The target is 4-chlorobenzoate--CoA ligase from Micrococcales, possibly just one domain of it: MNVSPDAVEHVLADVDGVAEACVVGLPDDEWGQSVTAVLVLRPGATAPTLATVRAAVAGRLGAPSAPRGVVVVGSLPLRGPGKPDRSAVAVLARDLLAH

The starting binder is a 126-residue nanobody: EVQLVESGGGLVQPGGSLRLSCAASGRTFDDYVMAWFRQAPGQEREFVAGILWPNGATLYADSVRGRFTNSRDNSKNTLYLQMNSLRAEDTAVYYCAALRAFIIGEDLRAKGADYWGQGTLVTVSS

The site includes a target strand from Val70 to Val72, a stretch from Leu41 to Leu50, and the helix residues Leu96 and Leu97 with nearby His99. The binder's CDR2 loop starts out along target residues 41 to 47, while its CDR3 loop pairs with the strand and reaches the helix. Numbering is sequential along each chain and follows no antibody scheme. All structures and binding effects here are computed, not measured, and may be mistaken. Each round mutates the best design so far, called the parent.

Q: Would the N55S, G56N, A57S variant be expected to bind better or worse than the parent?

A: Neither; predicted binding is about the same, and the parent stays. In CDR2, Ser55 keeps Asn55's backbone hydrogen bond with target Gly44, but loses the bond to Leu41's backbone and the packing on Pro43. Binder Asn56, like the glycine before it, only grazes the target, and Ser57 rests on target Leu41 as alanine does. Elsewhere, binder Leu52 gains contact with target Val73, while binder Tyr60 leaves target Thr46.

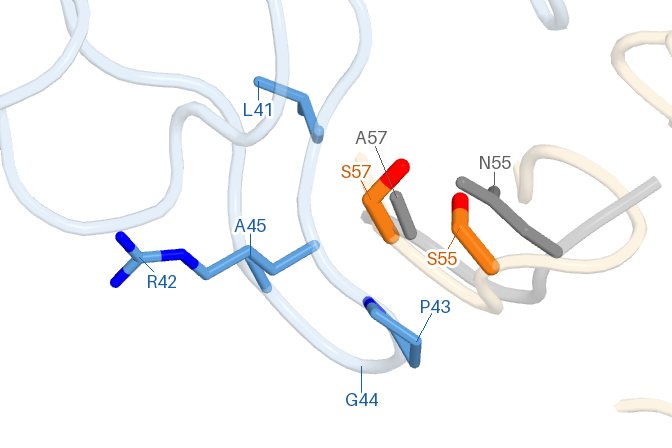
N55S and A57S are shown by target Leu41 to Ala45, with old side chains gray, new ones orange and target residues blue. In every panel, a dashed line is a polar contact in that particular model; the text follows the consensus of the predictions, so the two can differ.

Q: Can I order F102E, I103R, I104A without expecting to lose binding?

A: No, binding is predicted to drop. In the parent's CDR3, Phe102 and Ile104 form backbone hydrogen bonds with target Val72 and Val70, respectively. Ile103 lies against target Leu97, and Ile104 nestles among target Thr49, Leu50, Val70 and Val72. The variant cannot be placed reliably, but adding charges and shortening residue 104 plausibly suits this greasy surface poorly.

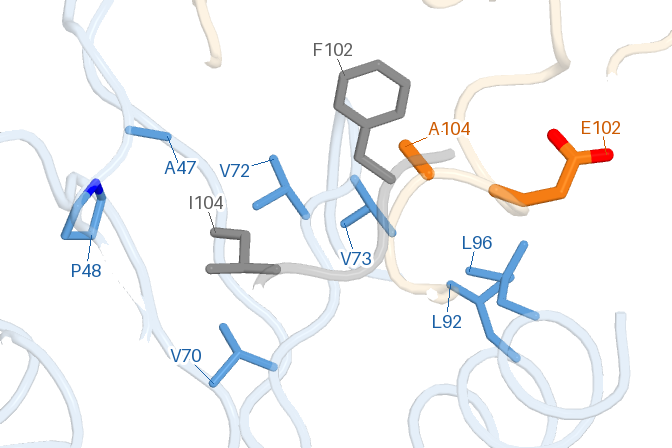
I104A and F102E are overlaid on the parent's pose near target Val70, Val72 and Leu96.

Q: May I ask whether L52P, T58Y, I103G reduces the binder's modelled hold on the target?

A: Yes, the predicted hold is reduced. The parent's Leu52 and Ile103 touch target Val72 and Leu97, respectively, and its Thr58 hydrogen-bonds with target Ala45, Thr46 and Ala47. No trustworthy pose emerges for the variant. Proline may distort CDR2 and glycine removes a nonpolar side chain, but no single mutation can be blamed.

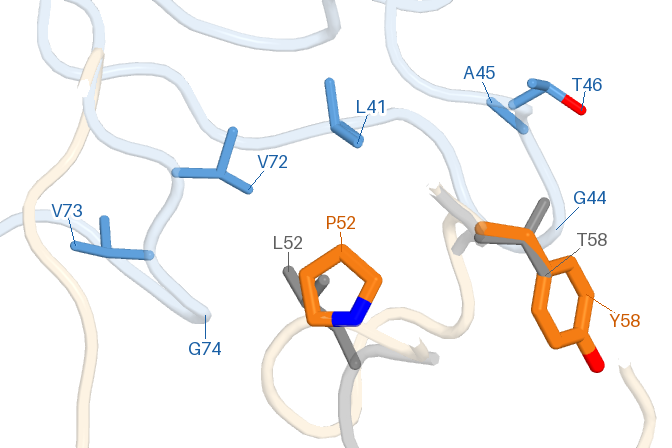
T58Y and L52P are overlaid on the parent's pose near target Leu41, Thr46 and Val72.

Q: Would A101W, F102P, I104V be predicted to bind better or worse than the parent?

A: Worse, by the prediction. The parent's Ala101 sits against target Leu96, just ahead of the CDR3 residues that pair with the target strand. Tryptophan may crowd that spot, proline lacks the backbone NH used in strand pairing, and valine has less reach than isoleucine. With the variant's placement uncertain, these remain possibilities.

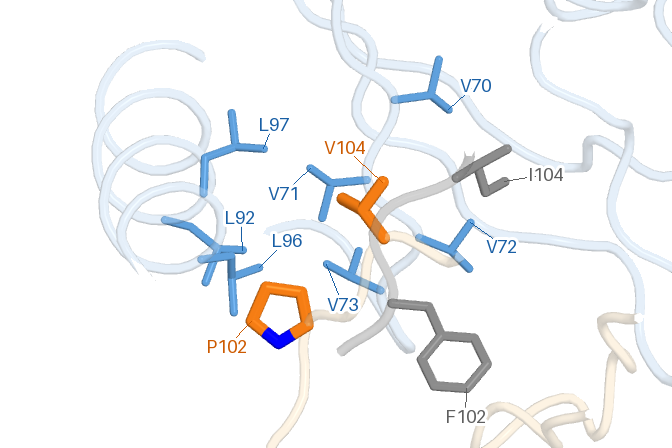
I104V and F102P are laid onto the parent's pose beside target Val70, Val72 and Leu96.

Q: Can I order K111Y without expecting weaker binding?

A: Yes, predicted binding holds steady, though the mutation is not carried forward. Lys111 in CDR3 leans on target His99. A tyrosine ring could lie against histidine too, but the variant's pose is too uncertain to show whether it does.

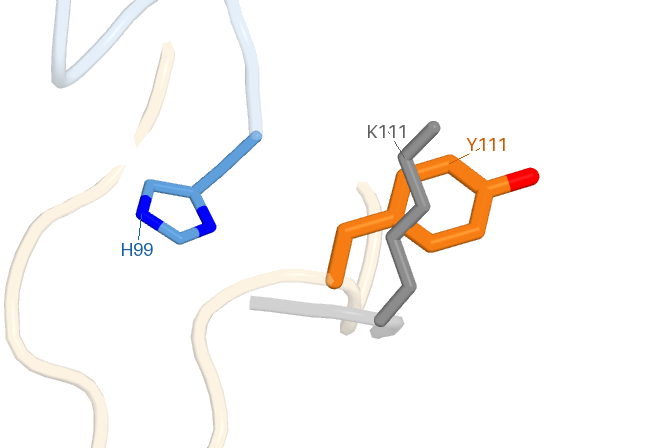
K111Y is overlaid on the parent's pose next to target His99.

Q: Does T58L loosen the binder's predicted hold?

A: No, the modelled hold is essentially unaffected, and the parent stays. Binder Leu58 keeps the backbone hydrogen bonds with target Ala45 and Ala47, and replaces threonine's hydrogen bond to target Thr46 with packing. That polar contact therefore seems replaceable.

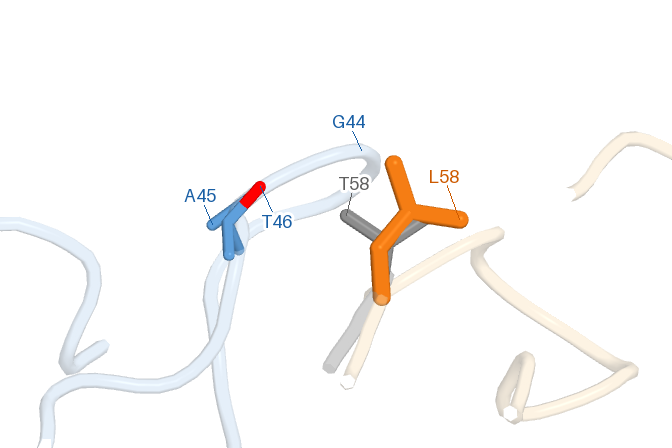
T58L is shown with target Gly44, Ala45 and Thr46.

Q: How would G56D, F102S, I104P compare with the parent?

A: It is predicted to bind worse. The parent's Gly56 only brushes target Gly44, whereas its Phe102 and Ile104 pair with the target strand. The variant has no dependable pose. Proline at 104 could disturb both the pairing and the nonpolar packing, although this round cannot separate it from the other mutations.

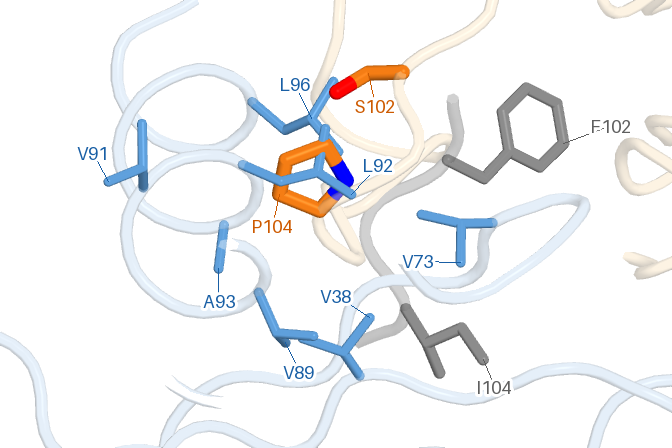
I104P and F102S are laid onto the parent's pose, with target Val73, Leu92 and Leu96 among the residues drawn.

Q: Can I make L59F without giving up predicted binding?

A: Yes, binding is expected to stay level, and the parent is retained. Leu59 in CDR2 rests on target Ala47. Phenylalanine is also large and nonpolar, so it may serve the same purpose, but its contacts cannot be assigned with confidence.

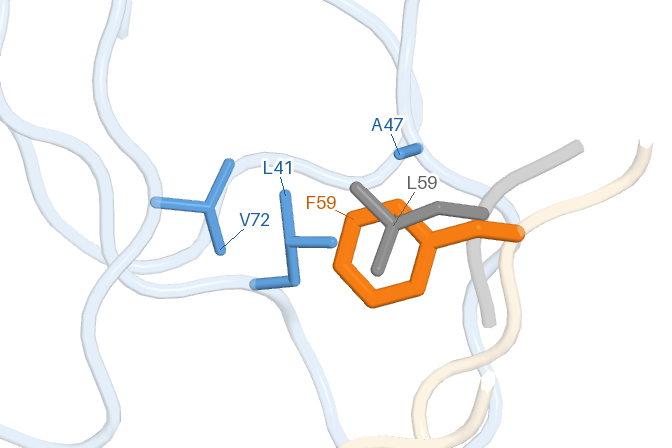
L59F is shown with target Leu41, Ala47 and Val72.

Q: Does F102V reduce how well the binder is predicted to hold on?

A: No, the computed hold becomes firmer, and this variant is the new parent. Binder Val102 keeps the backbone hydrogen bond with target Val72, while binder Ile104 loses contact with target Thr49. The contacts do not explain the gain. One possibility is that valine, branched close to the backbone, favors the extended shape needed for strand pairing.

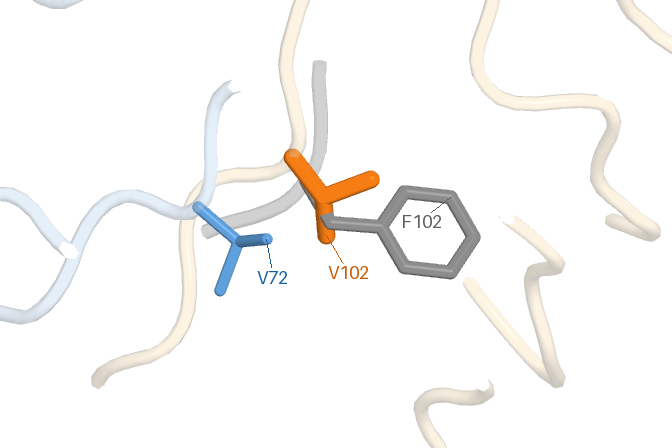
F102V is shown beside target Val72.

Q: Would N55G be expected to bind better or worse than the parent?

A: Neither; the prediction is about the same, so Asn55 stays. Glycine preserves the backbone bond with target Gly44 but gives up the hydrogen bond to Leu41 and the contact with Pro43. Together with the earlier serine variant, this suggests that the asparagine side chain adds little overall.

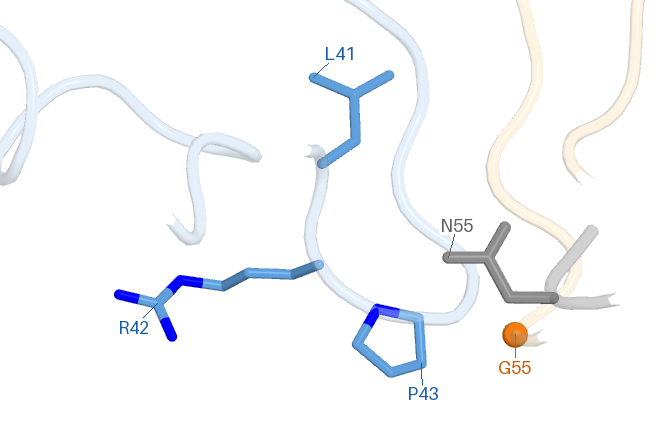
N55G is shown with target Leu41, Arg42 and Pro43.

Q: Can I order I103T without expecting a loss of binding?

A: Yes, modelled binding holds steady, and the parent is unchanged. Binder Ile103 presses on target Leu97, whereas the smaller, more polar threonine only skims Val70, Val71 and Leu97. Close packing at this position appears dispensable.

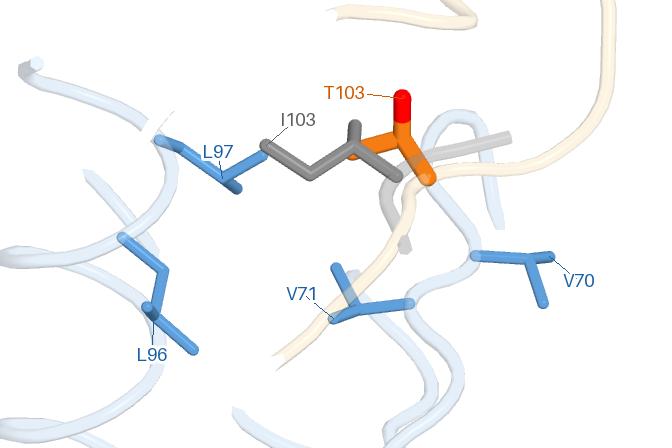
I103T is shown among target Val70, Val71, Leu96 and Leu97.

Q: Might I ask whether L108Y weakens the modelled hold?

A: No, the predicted hold is much the same, and Leu108 stays. Neither leucine nor tyrosine at this CDR3 position makes lasting contact with the target, which probably explains the tolerance.

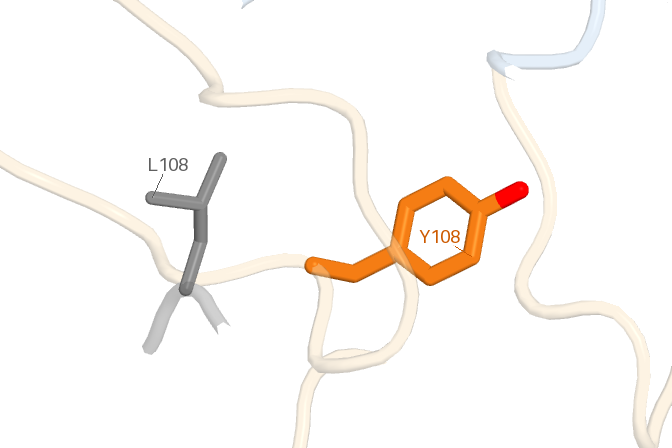
L108Y is shown with the parent laid onto the variant's pose and no target residue near enough to draw.

Q: Would L59S be predicted to bind better or worse than the parent?

A: Far worse, according to the prediction. In this parent, Leu59 packs against target Ala47 and Val72; with serine, no reliable pose is found. Since phenylalanine is tolerated in an earlier parent, the likely requirement is nonpolar bulk to cover these target residues, which a small polar side chain cannot supply.

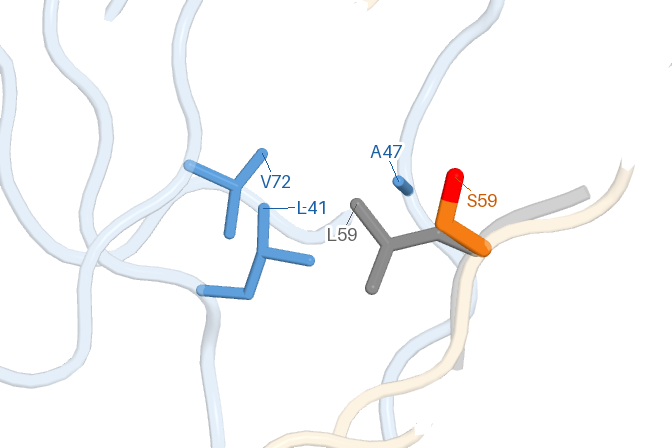
L59S is shown with target Leu41, Ala47 and Val72.

Q: Can I make A101G without sacrificing predicted binding?

A: Yes, binding is expected to improve, and A101G joins F102V in the parent. Binder Ala101 packs against target Leu96, while glycine makes only glancing contact with Val72, Val73 and Leu96. Added packing is thus an unlikely explanation. Removing the methyl group may relieve crowding or let CDR3 bend more comfortably toward the strand.

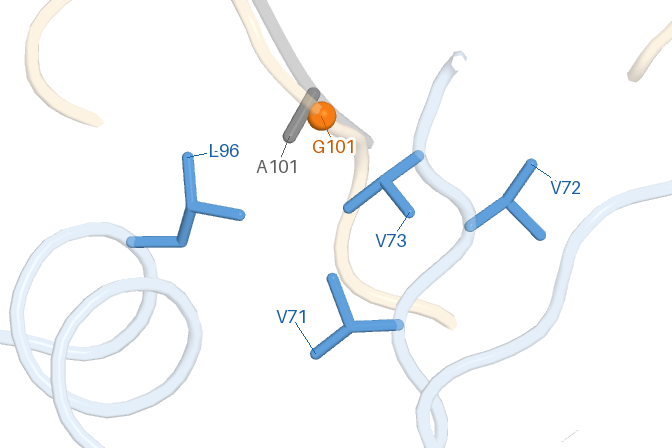
A101G is shown with target Val71, Val72, Val73 and Leu96.

Q: Does V33I, I104L, G112W reduce the binder's predicted hold?

A: No, the modelled hold becomes firmer, and all three mutations enter the parent. Binder Val33 in CDR1 and Gly112 in CDR3 have no steady target contact, but Ile33 reaches target Val72 and Val73, and Trp112 lies against target His99. Binder Leu104 keeps the backbone bond with target Val70 and the packing on Leu50, Val70 and Val72, though it lacks the Thr49 contact that Ile104 shows again in the preceding parent. Binder Ile103 also gains target Val71. Broader nonpolar coverage probably helps, but the credit cannot be divided among the mutations.

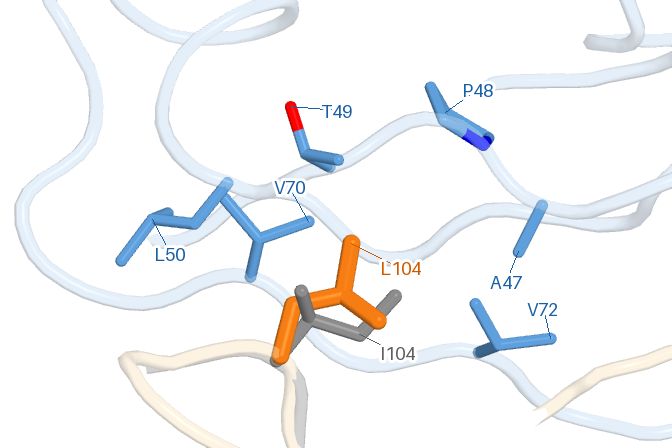
I104L is shown with target Thr49, Leu50, Val70 and Val72.

Q: Would G101D be expected to bind better or worse than the parent?

A: Predicted binding is far worse, so glycine stays. Binder Gly101 lightly touches target Val72, Val73 and Leu96, and the aspartate variant cannot be positioned with confidence. A charge among these nonpolar residues would likely lose water without finding a partner. Crowding may matter too, which fits glycine outperforming alanine and the poorer result of the variant containing Trp101.

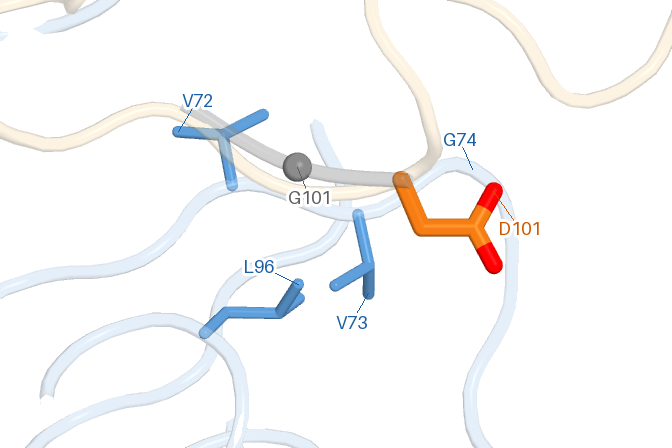
G101D is shown with target Val72, Val73, Gly74 and Leu96.

The best design overall carries V33I, A101G, F102V, I104L and G112W, and is predicted to bind far better than the start: EVQLVESGGGLVQPGGSLRLSCAASGRTFDDYIMAWFRQAPGQEREFVAGILWPNGATLYADSVRGRFTNSRDNSKNTLYLQMNSLRAEDTAVYYCAALRGVILGEDLRAKWADYWGQGTLVTVSS

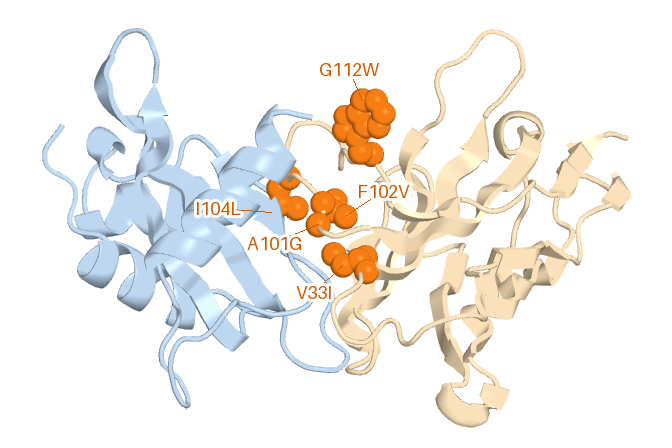
The whole final complex is shown with the target pale blue, the binder pale orange and the side chains that differ from the start as orange spheres.

Q: What does this target want from a binder?

A: The final interface is modelled with moderate confidence. The predictions favor a CDR3 whose residues 102 and 104 pair, backbone to backbone, with target Val72 and Val70. They prefer glycine at binder position 101 and valine at 102, with leucine or isoleucine at 104 to pack against target Leu50, Val70 and Val72.

Around that pairing, they favor nonpolar cover. Binder position 59 appears to need a large hydrophobic side chain, and in the final model its leucine lies on target Leu41 and Ala47. Binder Ile33 and Leu52 cover target Val72 and Val73, Trp112 joins Lys111 against target His99, and Asp31 hydrogen-bonds to target Ser75, though the individual worth of these contacts is unsettled. Binder positions 55, 58, 103, 108 and 111 tolerate the single mutations tried.

The predictions argue most clearly against aspartate at 101 and a small polar residue at 59. On the weaker evidence of combined mutations, they also discourage proline or added charge in the strand-pairing stretch from 102 to 104.